Editing a minibinder against a DUF1508 domain-containing protein

How can one binder suit a surface where oily leucines lie among acidic side chains, glutamines and a glycine-containing loop? Nonpolar groups generally favor burial, while polar groups need new partners when they give up water. This is the problem posed by a site on a DUF1508 domain-containing protein from Robiginitalea.

The target sequence, possibly one domain of the protein: MLEYLNEGESGCRFVVKSAQGHPLLESVSFPNREDAREQVRLLQPTLRDPAIFERRTDHRGRFQFTLRSPGGQVLGHSQFYQSEAGMENGIANIRQQLGSLEL

The starting minibinder, 85 residues long: QEVDPEALEAFAANYYDNMYDEFVYEYGMSAEAAQAELANMEAQENAELARIRMYRIWLENGDAIEFRDLYRLYYPDYYYRYRRQ

Backbone model:
Amino acid sequence: MLEYLNEGESGCRFVVKSAQGHPLLESVSFPNREDAREQVRLLQPTLRDPAIFERRTDHRGRFQFTLRSPGGQVLGHSQFYQSEAGMENGIANIRQQLGSLEL
Amino acid sequence: QEVDPEALEAFAANYYDNMYDEFVYEYGMSAEAAQAELANMEAQENAELARIRMYRIWLENGDAIEFRDLYRLYYPDYYYRYRRQ
Repeated sequence: MLEYLNEGESGCRFVVKSAQGHPLLESVSFPNREDAREQVRLLQPTLRDPAIFERRTDHRGRFQFTLRSPGGQVLGHSQFYQSEAGMENGIANIRQQLGSLEL
Repeated sequence: QEVDPEALEAFAANYYDNMYDEFVYEYGMSAEAAQAELANMEAQENAELARIRMYRIWLENGDAIEFRDLYRLYYPDYYYRYRRQ
């Protein structure tokens, strides 16, 4: 599910959570909630583009992905996963949840 | 799917014209700075692919998306920095 973290003068982030409420992805800060929501709406037609999910593995063997705009700018970062399969399930969940929203 | 090259060129010309106006009148850039920014956008490694993808998004979303929205989609960091308050 999509939630918004209002940070006052620091702006607003969107957070995608699992059905159990676990954070899957936290966005960068946007100026306000309306801008954060609109950015998600604009991103929706691009969710099947594999380039918007940048996968990485750190030197400790943890897996993470970064959500990027189609132009390559960072939009948010995932939680750390202990396995590649866990990370790939996280990406699939993000696509499904963001893609199904009525914005 | 292949796009019509003439239609793509017309779309791209209109997009750049609208972004020039956005840079000058909404972001307060000089005409020279706005032209430099347009030249920079065109010079980027994947610029032609980006224009094709923007055009397809624009075709499918017609009245629901404006040229500044395509800029915002692709370059949100720049959009939020340049937008005047």

Every structure here is predicted, and every outcome comes from scoring a modelled interface, not from measurement. Each design edits the running best, initially the starting binder, and is compared with it. Residues belong to the binder unless marked as the target's.

What follows from Y to V at position 78, in helix 5, where the tyrosine only grazes target Q73?

Result: A large predicted loss, with no reliable placement of the binder. So faint a contact does not explain this, though valine's poor fit to helices may contribute.

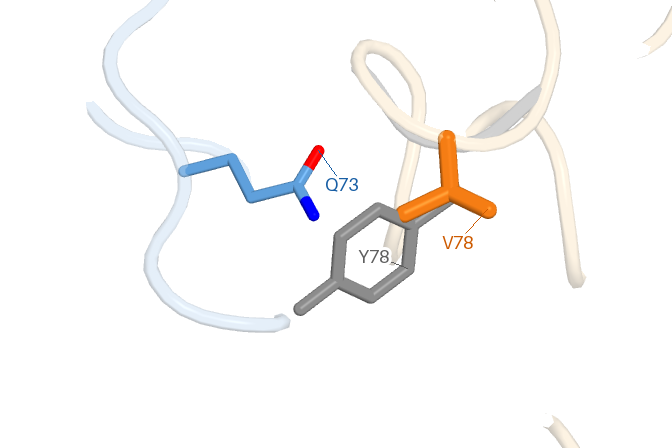
Y to V at position 78 near target Q73, with the old side chain gray, the new one orange and target residues blue. Throughout, dashed lines are the polar contacts of just the one model drawn; the text goes by what most predictions agree on, which may be fewer bonds.

What about N to S at position 18 with R to E at position 72? N18, in helix 1, has no lasting target contact. R72, in helix 4, forms a salt bridge with target D35, lies against target E38 and L42, and hydrogen bonds through its backbone to target Q39.

Result: The pair is computed to be highly unfavorable, and the pose becomes uncertain. Glutamate is probably repelled by the target's acids, although its effect is not isolated.

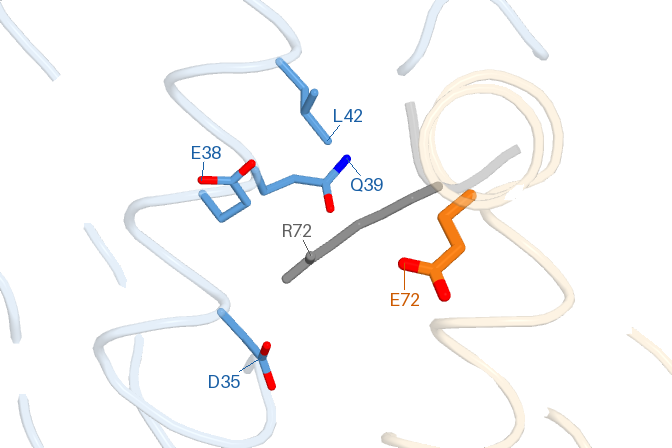
R to E at position 72, overlaid on the earlier pose beside target D35, E38, Q39 and L42.

How does P to K at position 76 fare? This helix 5 proline nestles among target Q39, S69, Q73 and L75.

Result: The design comes out far behind in the prediction, without a dependable pose. A long, charged chain probably fits badly where a compact ring sits.

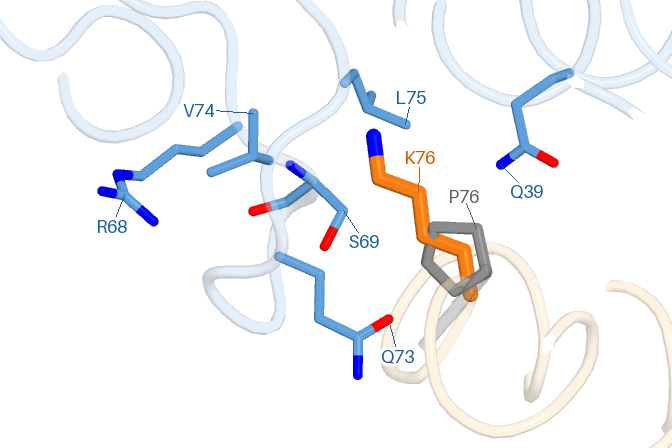
P to K at position 76, overlaid on the earlier pose near target Q39, S69, Q73 and L75.

What happens with L to E at position 73 and R to F at position 83? L73, in helix 4, touches target L42, L43, T46 and P70, while loop residue R83 makes a salt bridge with target D35.

Result: This design is far inferior by the score and cannot be placed reliably. Burying charge in a largely nonpolar patch and removing a salt bridge could both be costly.

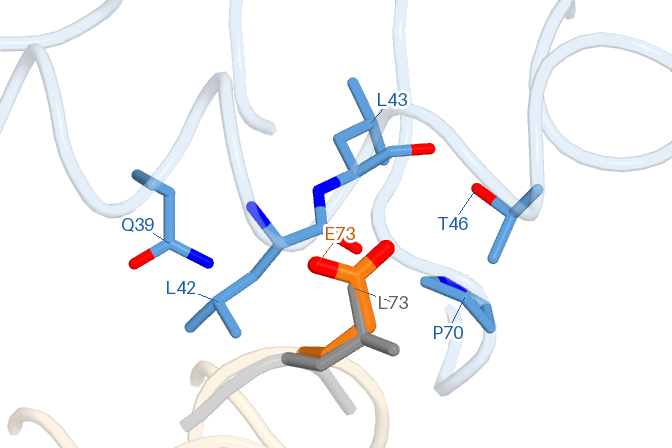
L to E at position 73, overlaid on the earlier pose near target L42, L43, T46 and P70.

What do D to N at position 77 and Y to N at position 78 do in helix 5? The backbone of D77 hydrogen bonds to target Q73, which Y78 just brushes.

Result: A large predicted gain makes this the running best, and both edits carry forward. N77 keeps the backbone bond and now rests against target Q73, while N78 hydrogen bonds to that glutamine. Small neutral amides plausibly complement its amide, but neither edit can be credited alone.

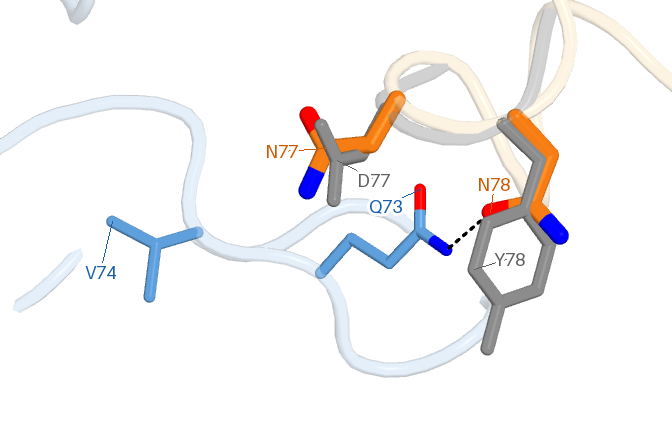
D to N at position 77 and Y to N at position 78, with target Q73 and V74.

What comes of P to F at position 76, replacing the proline that meets target Q39, S69, Q73 and L75?

Result: The design is expected to be a much weaker binder, and its pose is unresolved. Since lysine fares similarly, proline's small size or backbone restraint probably matters more than oiliness alone.

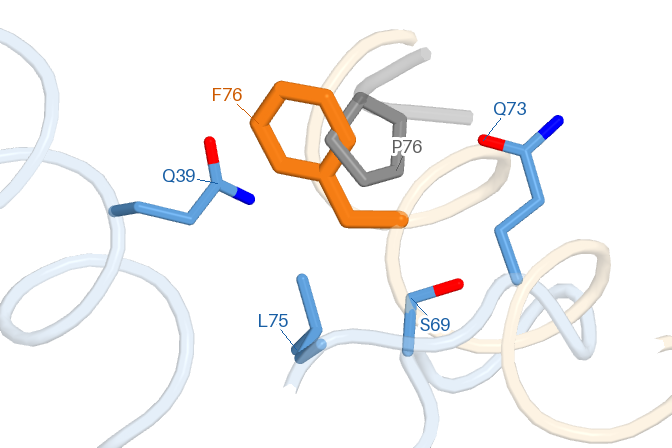
P to F at position 76, overlaid on the earlier pose among target Q39, S69, Q73 and L75.

How about L to V at position 73 with Y to Q at position 80? L73 covers target L42, L43, T46 and P70. Y80, in helix 5, leans on target F30, P31 and D35, and hydrogen bonds to target Q39 and the backbone of target D35.

Result: The pair comes out behind in the prediction. V73 reaches only target L42 and P70, and Q80 only target P31. Elsewhere N61 meets target P45, and target R41 gains a backbone hydrogen bond from A64 and a salt bridge with D69. These apparently do not repay the lost coverage.

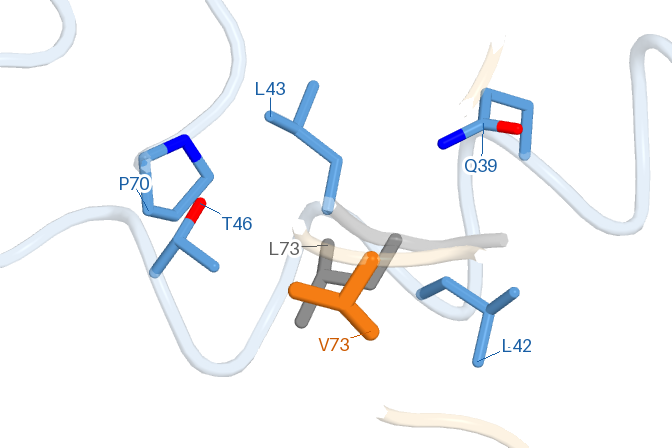
L to V at position 73, with target L42, L43, T46 and P70.

What if N to Y at position 78 accompanies R to F at position 83? N78 hydrogen bonds to target Q73, and R83 pairs with target D35.

Result: The combination is computed to be unfavorable. Y78 hardly reaches target Q73, N77 stops resting against it, and F83 finds no steady partner. R84 takes over the bridge to target D35, but R53 loses its own to target D49. A looser hold on the glutamine may be part of the cost.

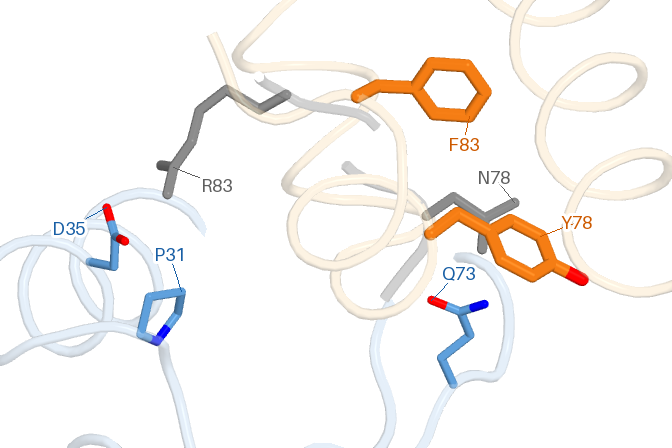
N to Y at position 78 and R to F at position 83, with target P31, D35 and Q73.

What does Y to N at position 74 do? This helix 4 tyrosine lies over target P70 and G71, and its backbone hydrogen bonds to target S69 and G71.

Result: The design is inferior by the score. N74 keeps those contacts and adds a hydrogen bond to the backbone of target G71, so the contacts alone do not explain the outcome. Perhaps a broad ring covers this loop better.

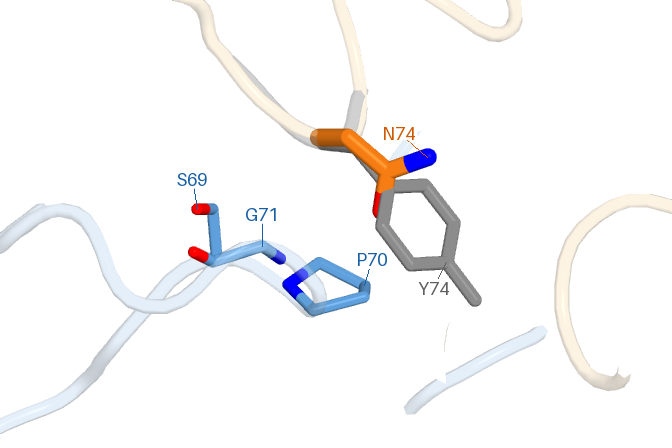
Y to N at position 74, beside target S69, P70 and G71.

And Y to F at position 74, which takes the hydroxyl from the ring lying over target P70 and G71?

Result: The design is expected to be a stronger binder, so F74 joins the running best. It still covers target P70 and G71 and bonds to target S69, but loses the backbone bond to target G71. R53 gains a hydrogen bond to the backbone of target P70, and P76 leaves target L75. A fully nonpolar ring may settle more easily against the loop.

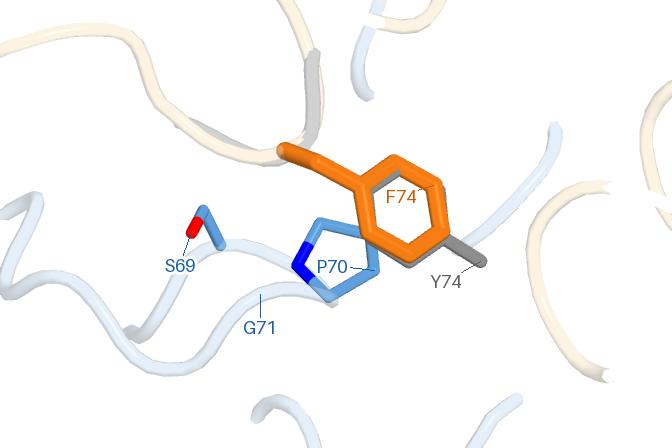
Y to F at position 74, beside target S69, P70 and G71.

How do N to Y at position 61 and R to H at position 83 fare? N61, in helix 3, skims target P45, and R83 bridges to target D35.

Result: Together they bring a predicted loss. Y61 sits against target P45 and P76 regains target L75, but H83 has no lasting contact. The missing salt bridge may outweigh the added packing.

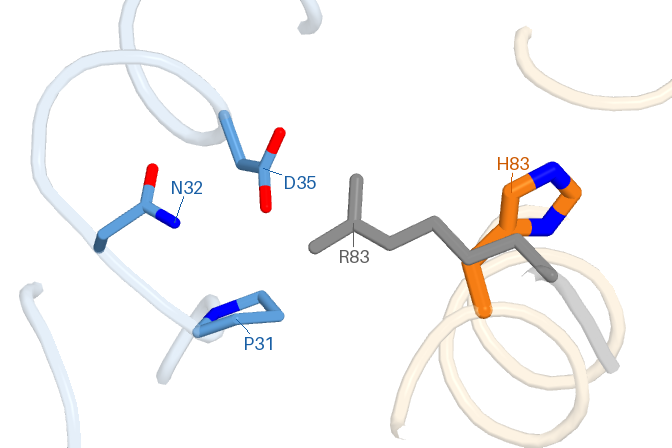
R to H at position 83, near target P31, N32 and D35.

What follows from F to A at position 74, where the ring covers target P70 and G71?

Result: Alanine comes out behind in the prediction. It touches target P70 and makes backbone bonds to target S69 and G71, but no longer covers the glycine. N46 bonds to the backbone of target G71, R53 leans on target P70, and P76 loses target Q39. A methyl group probably offers too little surface.

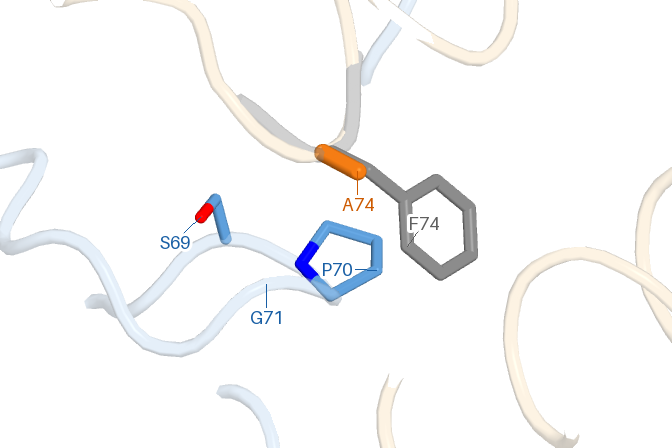
F to A at position 74, beside target S69, P70 and G71.

What about L to H at position 73, where leucine sits among target L42, L43, T46 and P70?

Result: This edit is computed to be strongly unfavorable. H73 hydrogen bonds to the backbone of target L42 and keeps its neighbors except target L43. A flat polar ring likely suits this oily patch poorly.

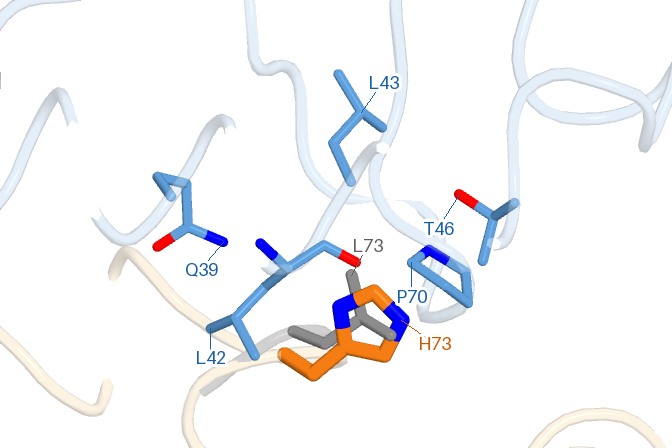
L to H at position 73, with target L42, L43, T46 and P70.

What happens with Y to A at position 75, a loop residue resting on target G71 and Q73?

Result: A weaker binder is expected. A75 merely grazes target Q73, and Y80 replaces P76 in packing against target Q39. The tyrosine seems to supply useful cover for the target's loop.

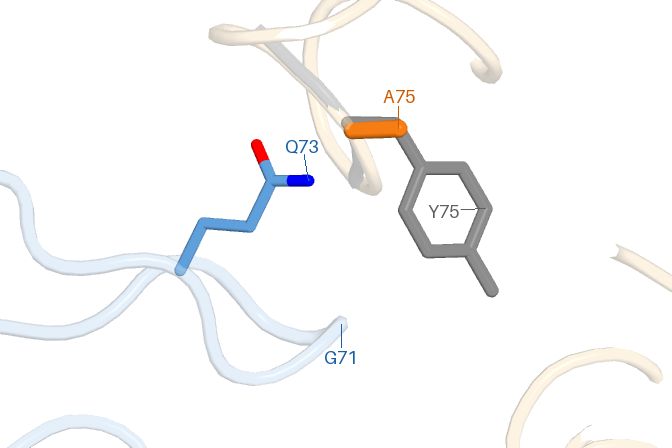
Y to A at position 75, with target G71 and Q73.

How does F to L at position 74 compare, putting a branched chain in place of the ring over target P70 and G71?

Result: The predicted loss is large. L74 keeps phenylalanine's contacts and adds a backbone bond to target G71, so the contacts give no explanation. Ring shape may count for more than oiliness.

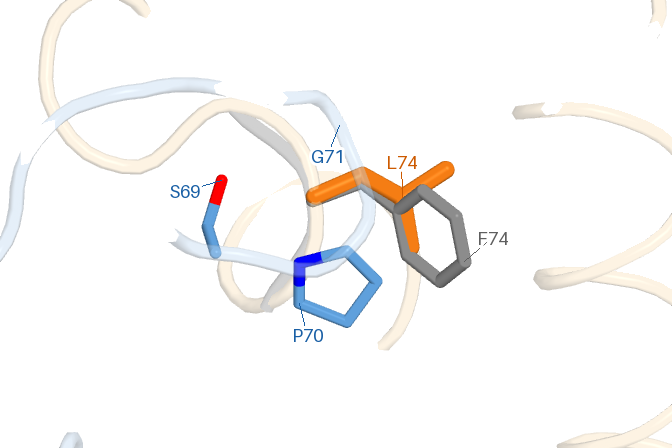
F to L at position 74, beside target S69, P70 and G71.

What do R to I at position 53 and R to K at position 72 bring? R53, in helix 3, bonds to the backbone of target P70. R72 bridges to target D35 and contacts target E38, Q39 and L42.

Result: The design is inferior by the score. I53 only brushes target D49 and P70, and K72 keeps all but the salt bridge, while N46 gains a bond to the backbone of target G71. Arginine's reach may matter at either position.

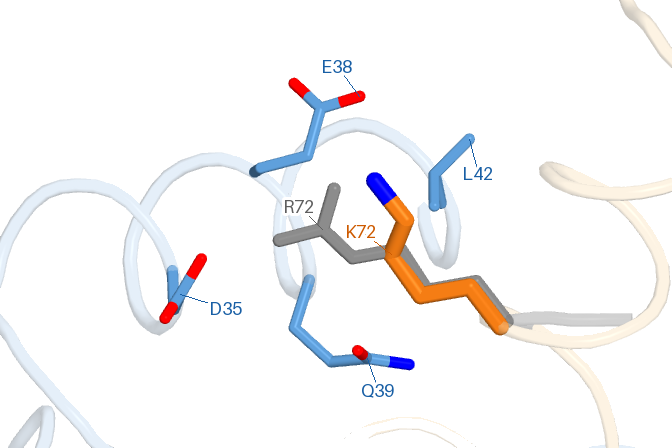
R to K at position 72, with target D35, E38, Q39 and L42.

What comes of D to N at position 69? This helix 4 aspartate touches target L42 and sits near the like charge of target E38.

Result: The design comes out behind in the prediction. N69 still touches target L42 and the like-charge pairing is gone, so the contacts leave the loss unexplained.

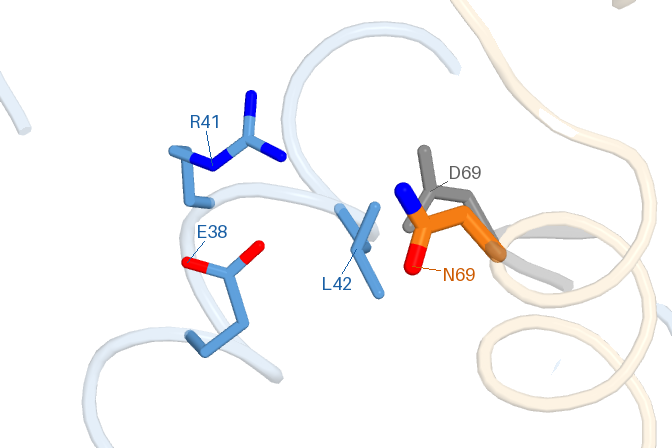
D to N at position 69, with target E38, R41 and L42.

The overall best carries Y to F at position 74, D to N at position 77 and Y to N at position 78. It is far superior to the start by the score, and its interface is confidently predicted.

Its sequence: QEVDPEALEAFAANYYDNMYDEFVYEYGMSAEAAQAELANMEAQENAELARIRMYRIWLENGDAIEFRDLYRLFYPNNYYRYRRQ

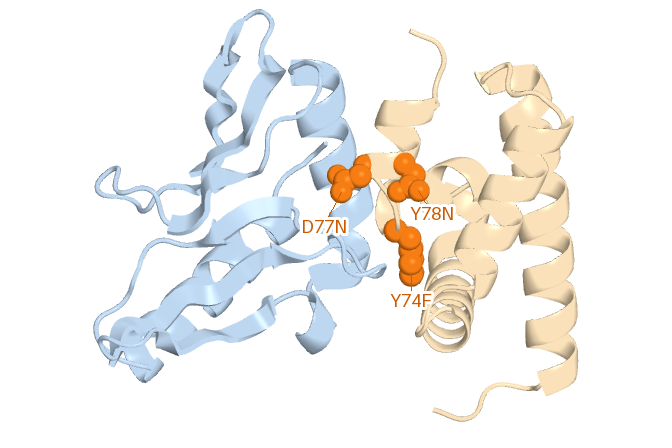
The whole final complex, with the target pale blue, the binder pale orange and side chains that differ from the start as orange spheres.

The predictions favor an interface carried by binder helices 4 and 5 and the adjoining loops. They favor leucine at 73 against the target's leucine patch, phenylalanine at 74 and tyrosine at 75 over its loop, compact proline at 76, and aspartate over asparagine at 69. Less certainly, because these edits come in pairs, they favor asparagines at 77 and 78 beside target Q73, tyrosine at 80 by target F30 and P31, arginine at 53 near target P70, and arginines at 72 and 83 facing target D35. They argue against polar side chains at 73, bulky replacements at 76, valine at 78, an acid at 72, and giving up the rings at 74 and 75.